User: The target is the bacterial ribonuclease VapC, and the starting design is a 67-residue minibinder. How does it sit?

Target sequence: MQYLLDTNICIYLFKGKYNIDKKIEKVGLQNCAISEITYAELIYGAEKSEHPKKNLTVIENFTNQIVILPIFNAIQIFAKEKVKLRTKGKIISDFDLLIGATAIANNMIMVTRNISEFKRMDNIKIENWIEQNQ

Starting design: DIPSTDPQPGETEEERKAKNVAIAQILLDYRRRKYKKDASAENRQNFALAQFLFAFFRDALLYHLAN

Reply: All structures and binding outcomes here are computed predictions, not measurements. The binder's opening loop tucks I2 against target F14, G45, N55 and I59, while S4 and D6 hydrogen-bond to target N8. Its first helix lays I23 and I26 across the surface around target A40 and Y44, and R31 forms a salt bridge with target E36. Its second helix covers a largely hydrophobic patch that includes target I71, F72, I75 and F95.

Each candidate is made from, and compared with, the best design so far, called the incumbent. Replacements are always in the binder.

User: After K19R, does the binder attach better?

Reply: No, it is predicted to attach about as before. In the first helix, lysine and arginine both offer a long, positively charged side chain that rests on target Y44. Small contact changes in the opening loop bring no net benefit.

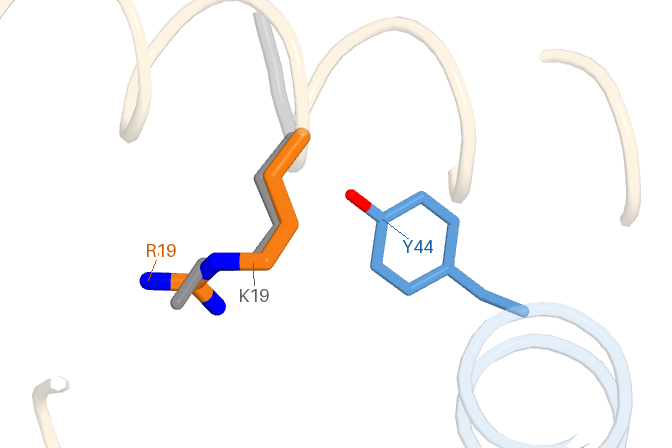
K19R beside target Y44, with the old side chain gray, the new one orange and the target's residues blue. Each close-up shows one of several predicted models, with close polar atoms joined by dashes; a bond that most other predictions lack is treated as absent in the text.

User: Does Y63N make it stick better?

Reply: No, predicted binding stays roughly where it was. Y63, late in the second helix, has no steady contact with the target, and asparagine only grazes target R86, so there seems little to gain or lose.

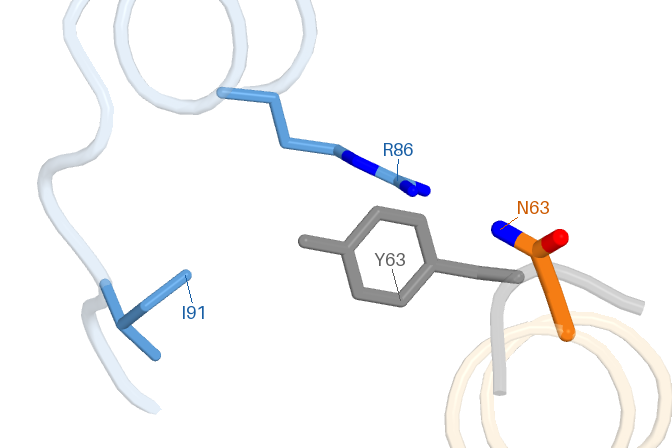
Y63N with target R86 and I91.

User: What is the expected effect of I26A with R31F?

Reply: They are expected to diminish binding. I26 touches target A40, I43 and Y44, whereas the small alanine reaches only Y44. Phenylalanine at 31 gives up the salt bridge to target E36 and leans on target Y39, and the binder shifts. Either first-helix replacement could be responsible.

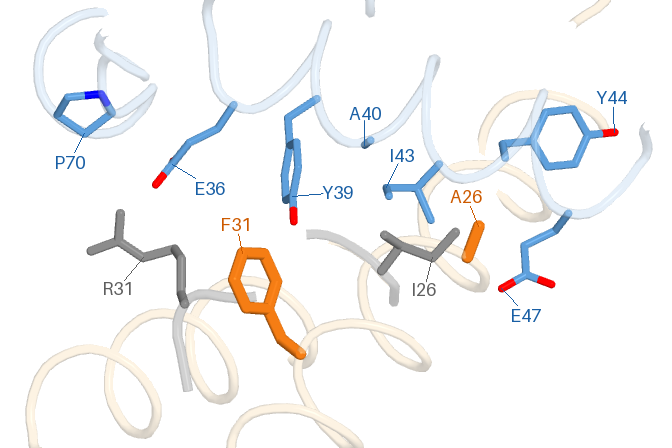
I26A and R31F with target E36, Y39, A40, I43 and Y44.

User: Does the binder attach better after T5S?

Reply: No, modelled attachment is about the same. This loop threonine touches and hydrogen-bonds to target E41. Serine instead touches target T7 and hydrogen-bonds to target N8, apparently an even trade between polar partners.

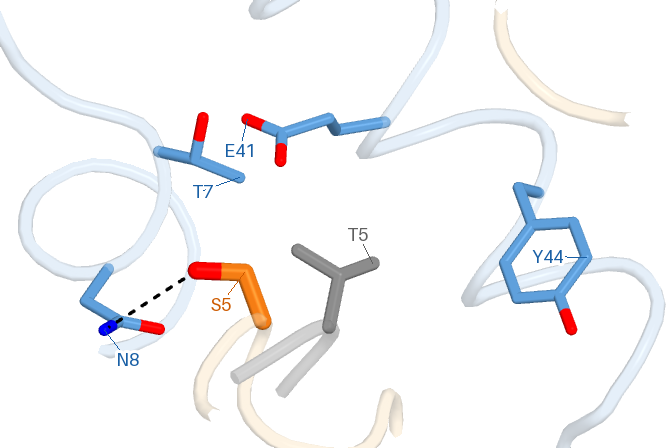
T5S with target T7, N8, E41 and Y44.

User: Do I26A and Q45E make it stick better?

Reply: No, they make predicted binding worse. In the incumbent, I26 lies against target A40, I43 and Y44, and Q45 in the second helix against target F72. The candidate cannot be placed reliably, so its contacts are unknown. Both candidates with I26A fare worse, which casts suspicion on it without isolating it.

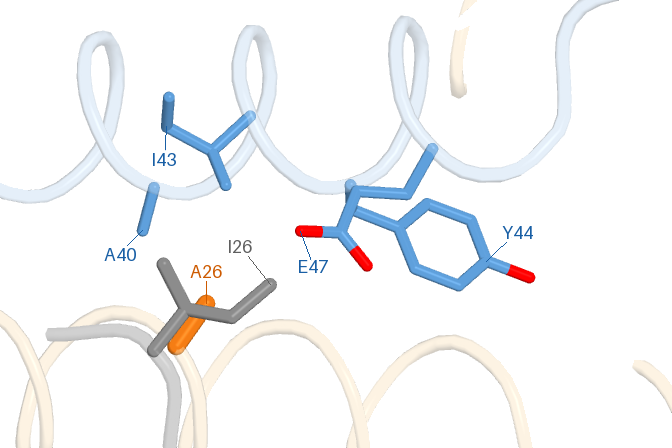
I26A with target A40, I43, Y44 and E47.

User: What should A48V with Y63R do to binding?

Reply: They are expected to have essentially no effect. In the second helix, valine meets target F72 just as alanine does, finding no new partner with its extra bulk. Position 63 still has no lasting contact.

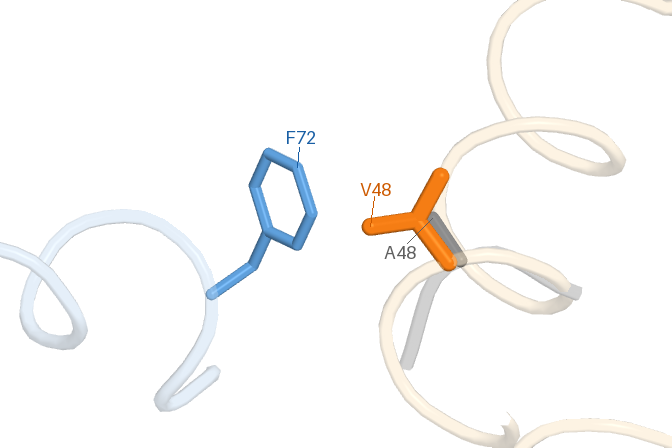
A48V beside target F72.

User: Is attachment better after D1H?

Reply: No, it is predicted to be much as before. The first residue keeps its hydrogen bond to target N55, made through the backbone and so available to either residue. Histidine also touches target K15, without evident benefit.

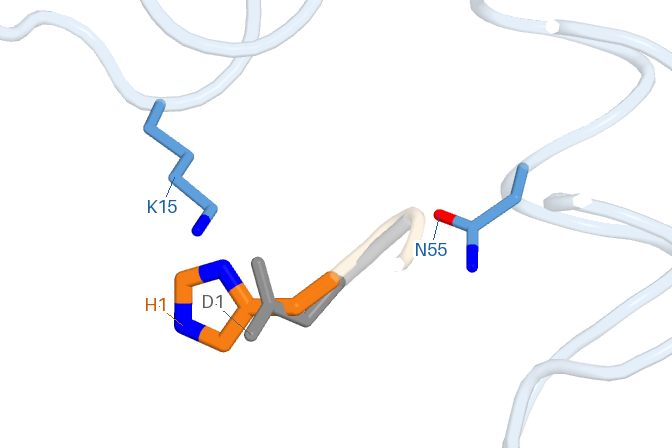
D1H with target K15 and N55.

User: Does L49I make the binder stick better?

Reply: Yes, it greatly improves predicted binding, and this candidate becomes the incumbent. Leucine at this second-helix position touches only target I71, while isoleucine, which branches closer to the backbone, reaches target I71, F72 and I75. Wider coverage of that hydrophobic patch plausibly helps, though contacts also change elsewhere, with binder I2 gaining target I11 and T5 moving its hydrogen bonding from target E41 to N8.

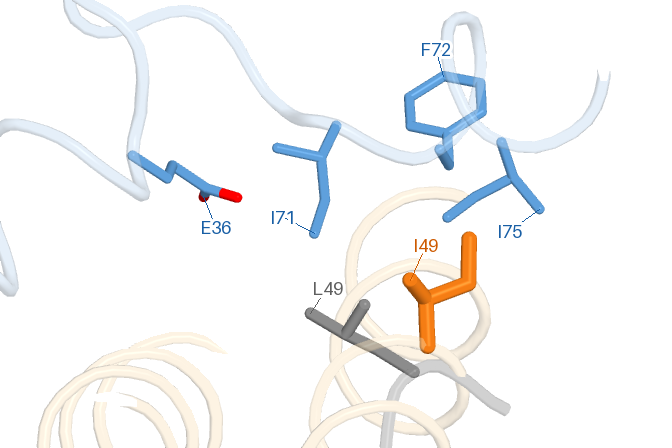
L49I with target E36, I71, F72 and I75.

User: What is the expected effect of I49F with F57A?

Reply: Binding is expected to stay about level. Phenylalanine at 49 keeps target I71 and I75 and exchanges F72 for L98. Further along the helix, alanine at 57 loses target D94 and F95, but binder L53 picks up F95, and binder N46 hydrogen-bonds to the backbone of target F72. These gains may offset the losses.

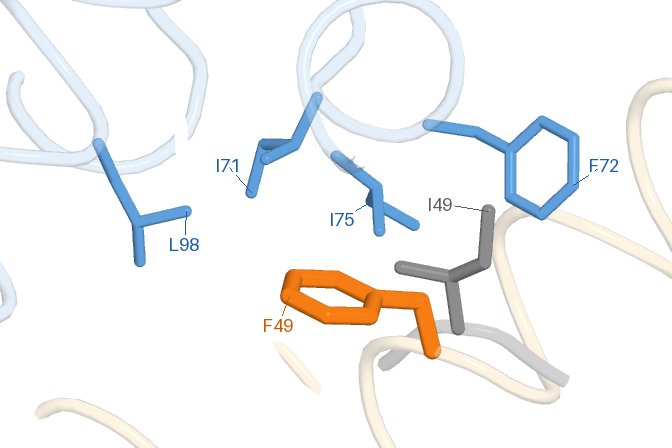
I49F with target I71, F72, I75 and L98.

User: After T5I and I23Y, does it attach better?

Reply: No, it is predicted to attach far less well. Isoleucine at 5 stays against target T7 but loses the contact with target E41 and the hydrogen bonds to target N8. In the first helix, tyrosine at 23 keeps target E41, Y44 and F95 but loses A40. This pair alone cannot show which loss matters more.

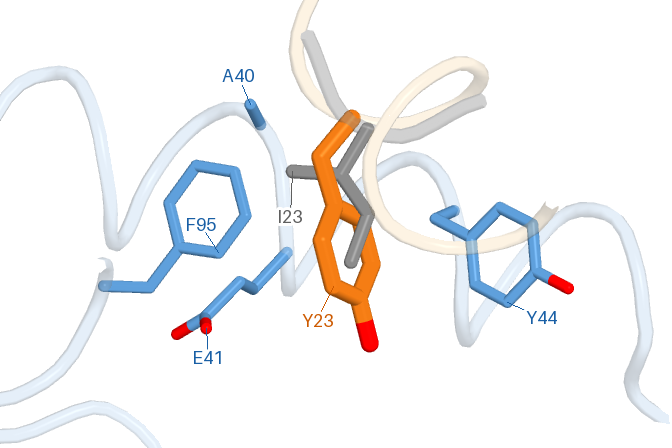
I23Y with target A40, E41, Y44 and F95.

User: Does I23Y on its own make it stick better?

Reply: No, it makes computed binding worse. Contact with target A40 again disappears, suggesting that the large ring fits this site less well than compact isoleucine. Binder D1 also comes near the like-charged target E50. The drop is smaller than with the pair, so T5I probably adds harm there.

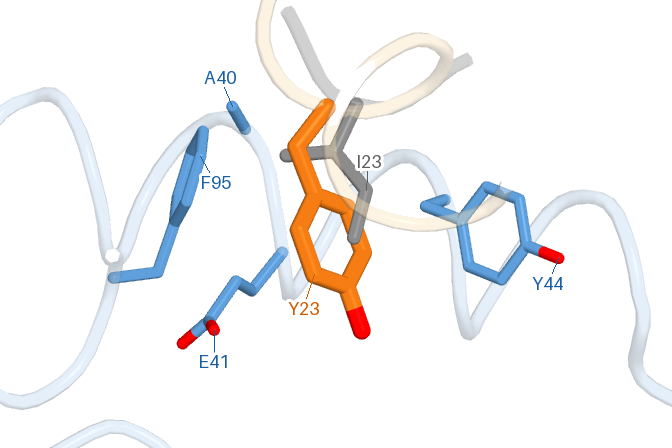
I23Y with target A40, E41, Y44 and F95.

User: How is R31M expected to affect binding?

Reply: It is expected to make little difference. Methionine cannot form arginine's salt bridge but still lies against target E36. Binder K34 now makes a salt bridge to that glutamate, and binder N46 a hydrogen bond, which may compensate.

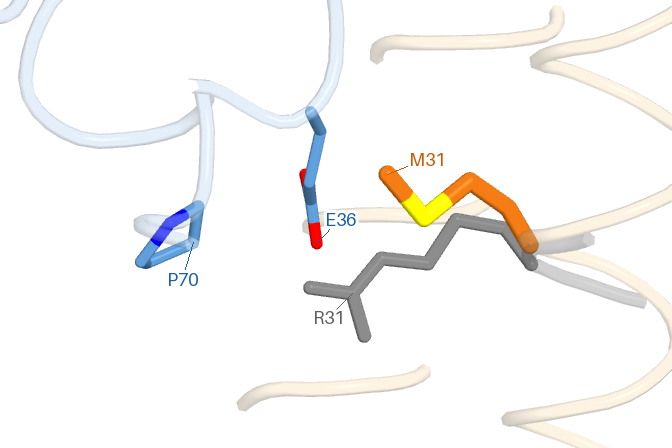
R31M with target E36 and P70.

User: Does it attach better with P3K and Q45R?

Reply: Yes, it is predicted to attach better, and both join L49I in the new incumbent. Proline at 3 only rests on target G45. Lysine adds a backbone-to-backbone hydrogen bond with that glycine and also touches target K48 and S49. Unlike proline, it has a backbone NH to donate and allows the loop more freedom. Arginine at 45 touches target F72, as glutamine does. The contacts point toward position 3, but neither replacement is tested alone.

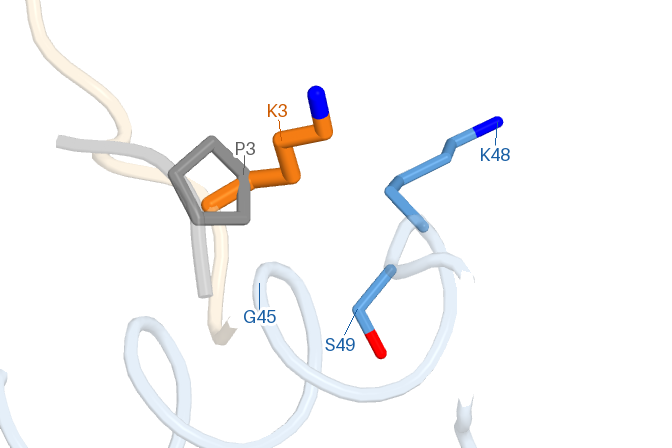
P3K with target G45, K48 and S49.

User: Do D1N and I49V make it stick better?

Reply: No, modelled binding stays roughly where it was. Asparagine, like aspartate, touches target K15, so the charge seems unimportant. Valine is smaller than isoleucine but branches the same way and still reaches target I71, F72 and I75.

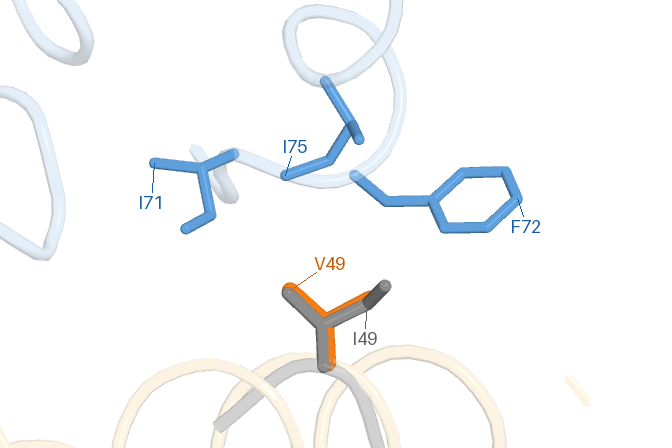
I49V with target I71, F72 and I75.

User: What is the expected effect of F57R?

Reply: It is expected to diminish binding sharply. The phenyl ring lies against target D94 and F95, while arginine finds no stable partner. Along the same helix, I49 loses target I75 and L53 loses target L98. Since alanine at 57 is tolerated alongside I49F, the cause may be a charge beside a hydrophobic patch, or loss of the ring without compensation.

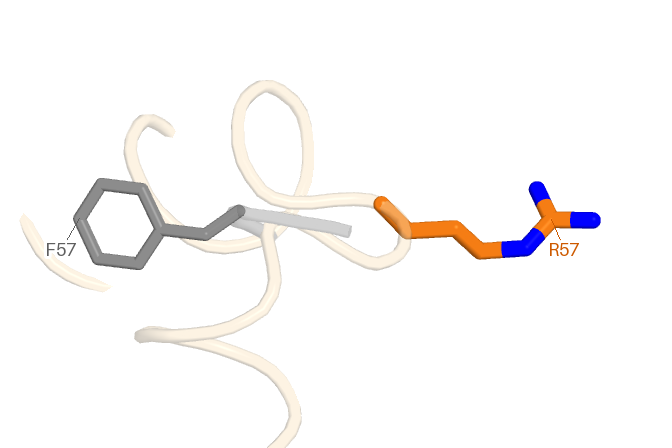
F57R, with the old binder laid onto the new pose and no target residue near enough to draw.

User: After K3E and I49L, does it attach better?

Reply: No, predicted attachment is about as before. Glutamate loses target S49 but keeps the backbone hydrogen bond with target G45, suggesting that the backbone matters more than the charge. Leucine now reaches target I71, F72 and I75, so in this setting that coverage does not require isoleucine.

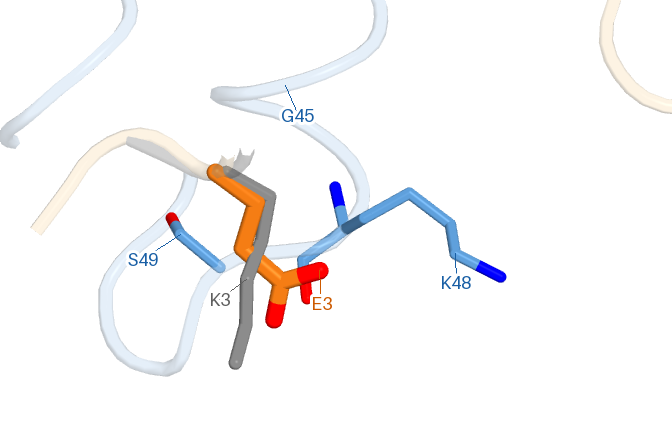
K3E with target G45, K48 and S49.

User: Do T5V and K19R make it stick better?

Reply: No, computed binding hardly moves. Valine has threonine's shape without its hydroxyl, and it stays against target E41 and Y44 while losing the hydrogen bond to E41. That bond appears dispensable here. Arginine at 19 again rests on target Y44.

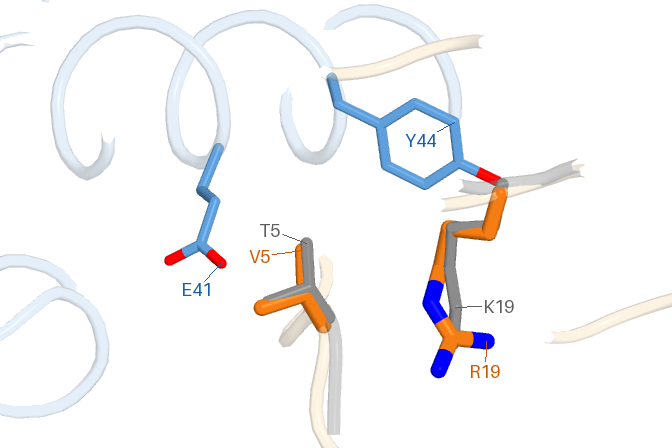
T5V and K19R with target E41 and Y44.

User: What should S4F with R31F do to binding?

Reply: They are expected to diminish it greatly. In the loop, phenylalanine trades serine's hydrogen bond to target N8 for packing against target N8, I11 and Y12. At 31, the ring touches target E36 but cannot pair with its charge. Both swap a polar interaction for aromatic bulk, and their shares of the harm cannot be separated.

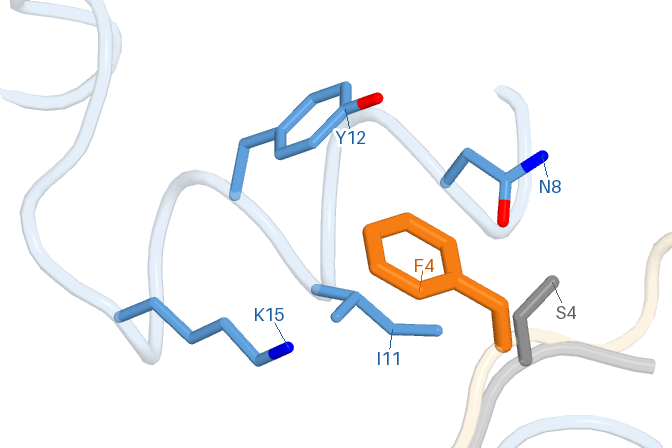
S4F with target N8, I11, Y12 and K15.

User: Does the binder attach better after I26V and F57P?

Reply: No, it is predicted to attach far less well. Valine at 26 keeps target A40 and I43 but no longer reaches Y44. Proline at 57 loses target D94 and F95, and the second helix also gives up contacts from I49 to target I71 and I75 and from L53 to target L98. Proline may distort that helix, though the smaller residue at 26 could contribute.

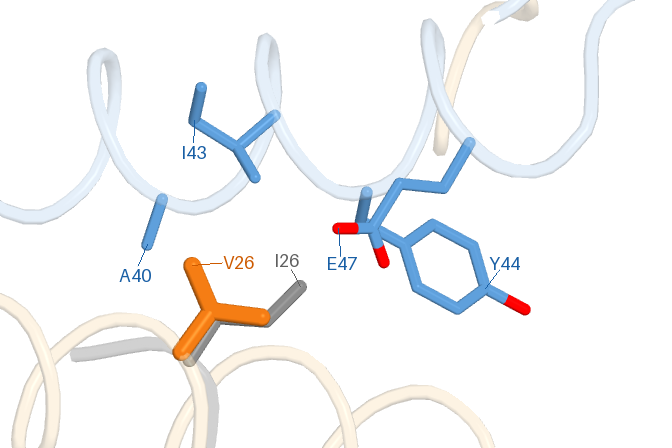
I26V with target A40, I43, Y44 and E47.

User: Which design is best overall, and what does this target want from a binder?

Reply: The best carries P3K, Q45R and L49I. It is predicted to bind far better than the starting design, and its interface is modelled with confidence.

Final design: DIKSTDPQPGETEEERKAKNVAIAQILLDYRRRKYKKDASAENRRNFAIAQFLFAFFRDALLYHLAN

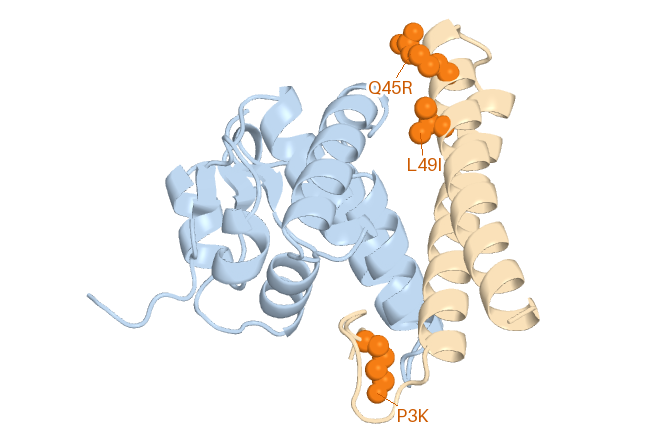
The whole final complex, with the target pale blue, the binder pale orange and the side chains that differ from the start as orange spheres.

In the opening loop, the predictions favor hydrophobic I2, small polar residues at 4 and 6 facing target N8, and a residue at 3 whose backbone can hydrogen-bond with target G45, as both lysine and glutamate do. Position 5 accepts serine, threonine or valine.

In the first helix, they favor isoleucine at 23 and 26 against target A40 and Y44, and a positive side chain within reach of target E36. In the second, they favor a hydrophobic residue at 49 spanning the patch around target I71 and I75, supported by L53 and by F57 on target F95. Positions 1, 19 and 63 tolerate the replacements tried.

The predictions argue most directly against tyrosine at 23 and arginine at 57. Smaller residues at 26, isoleucine at 5, phenylalanine at 4 or 31, and proline at 57 also look best avoided, though that evidence comes only from paired replacements.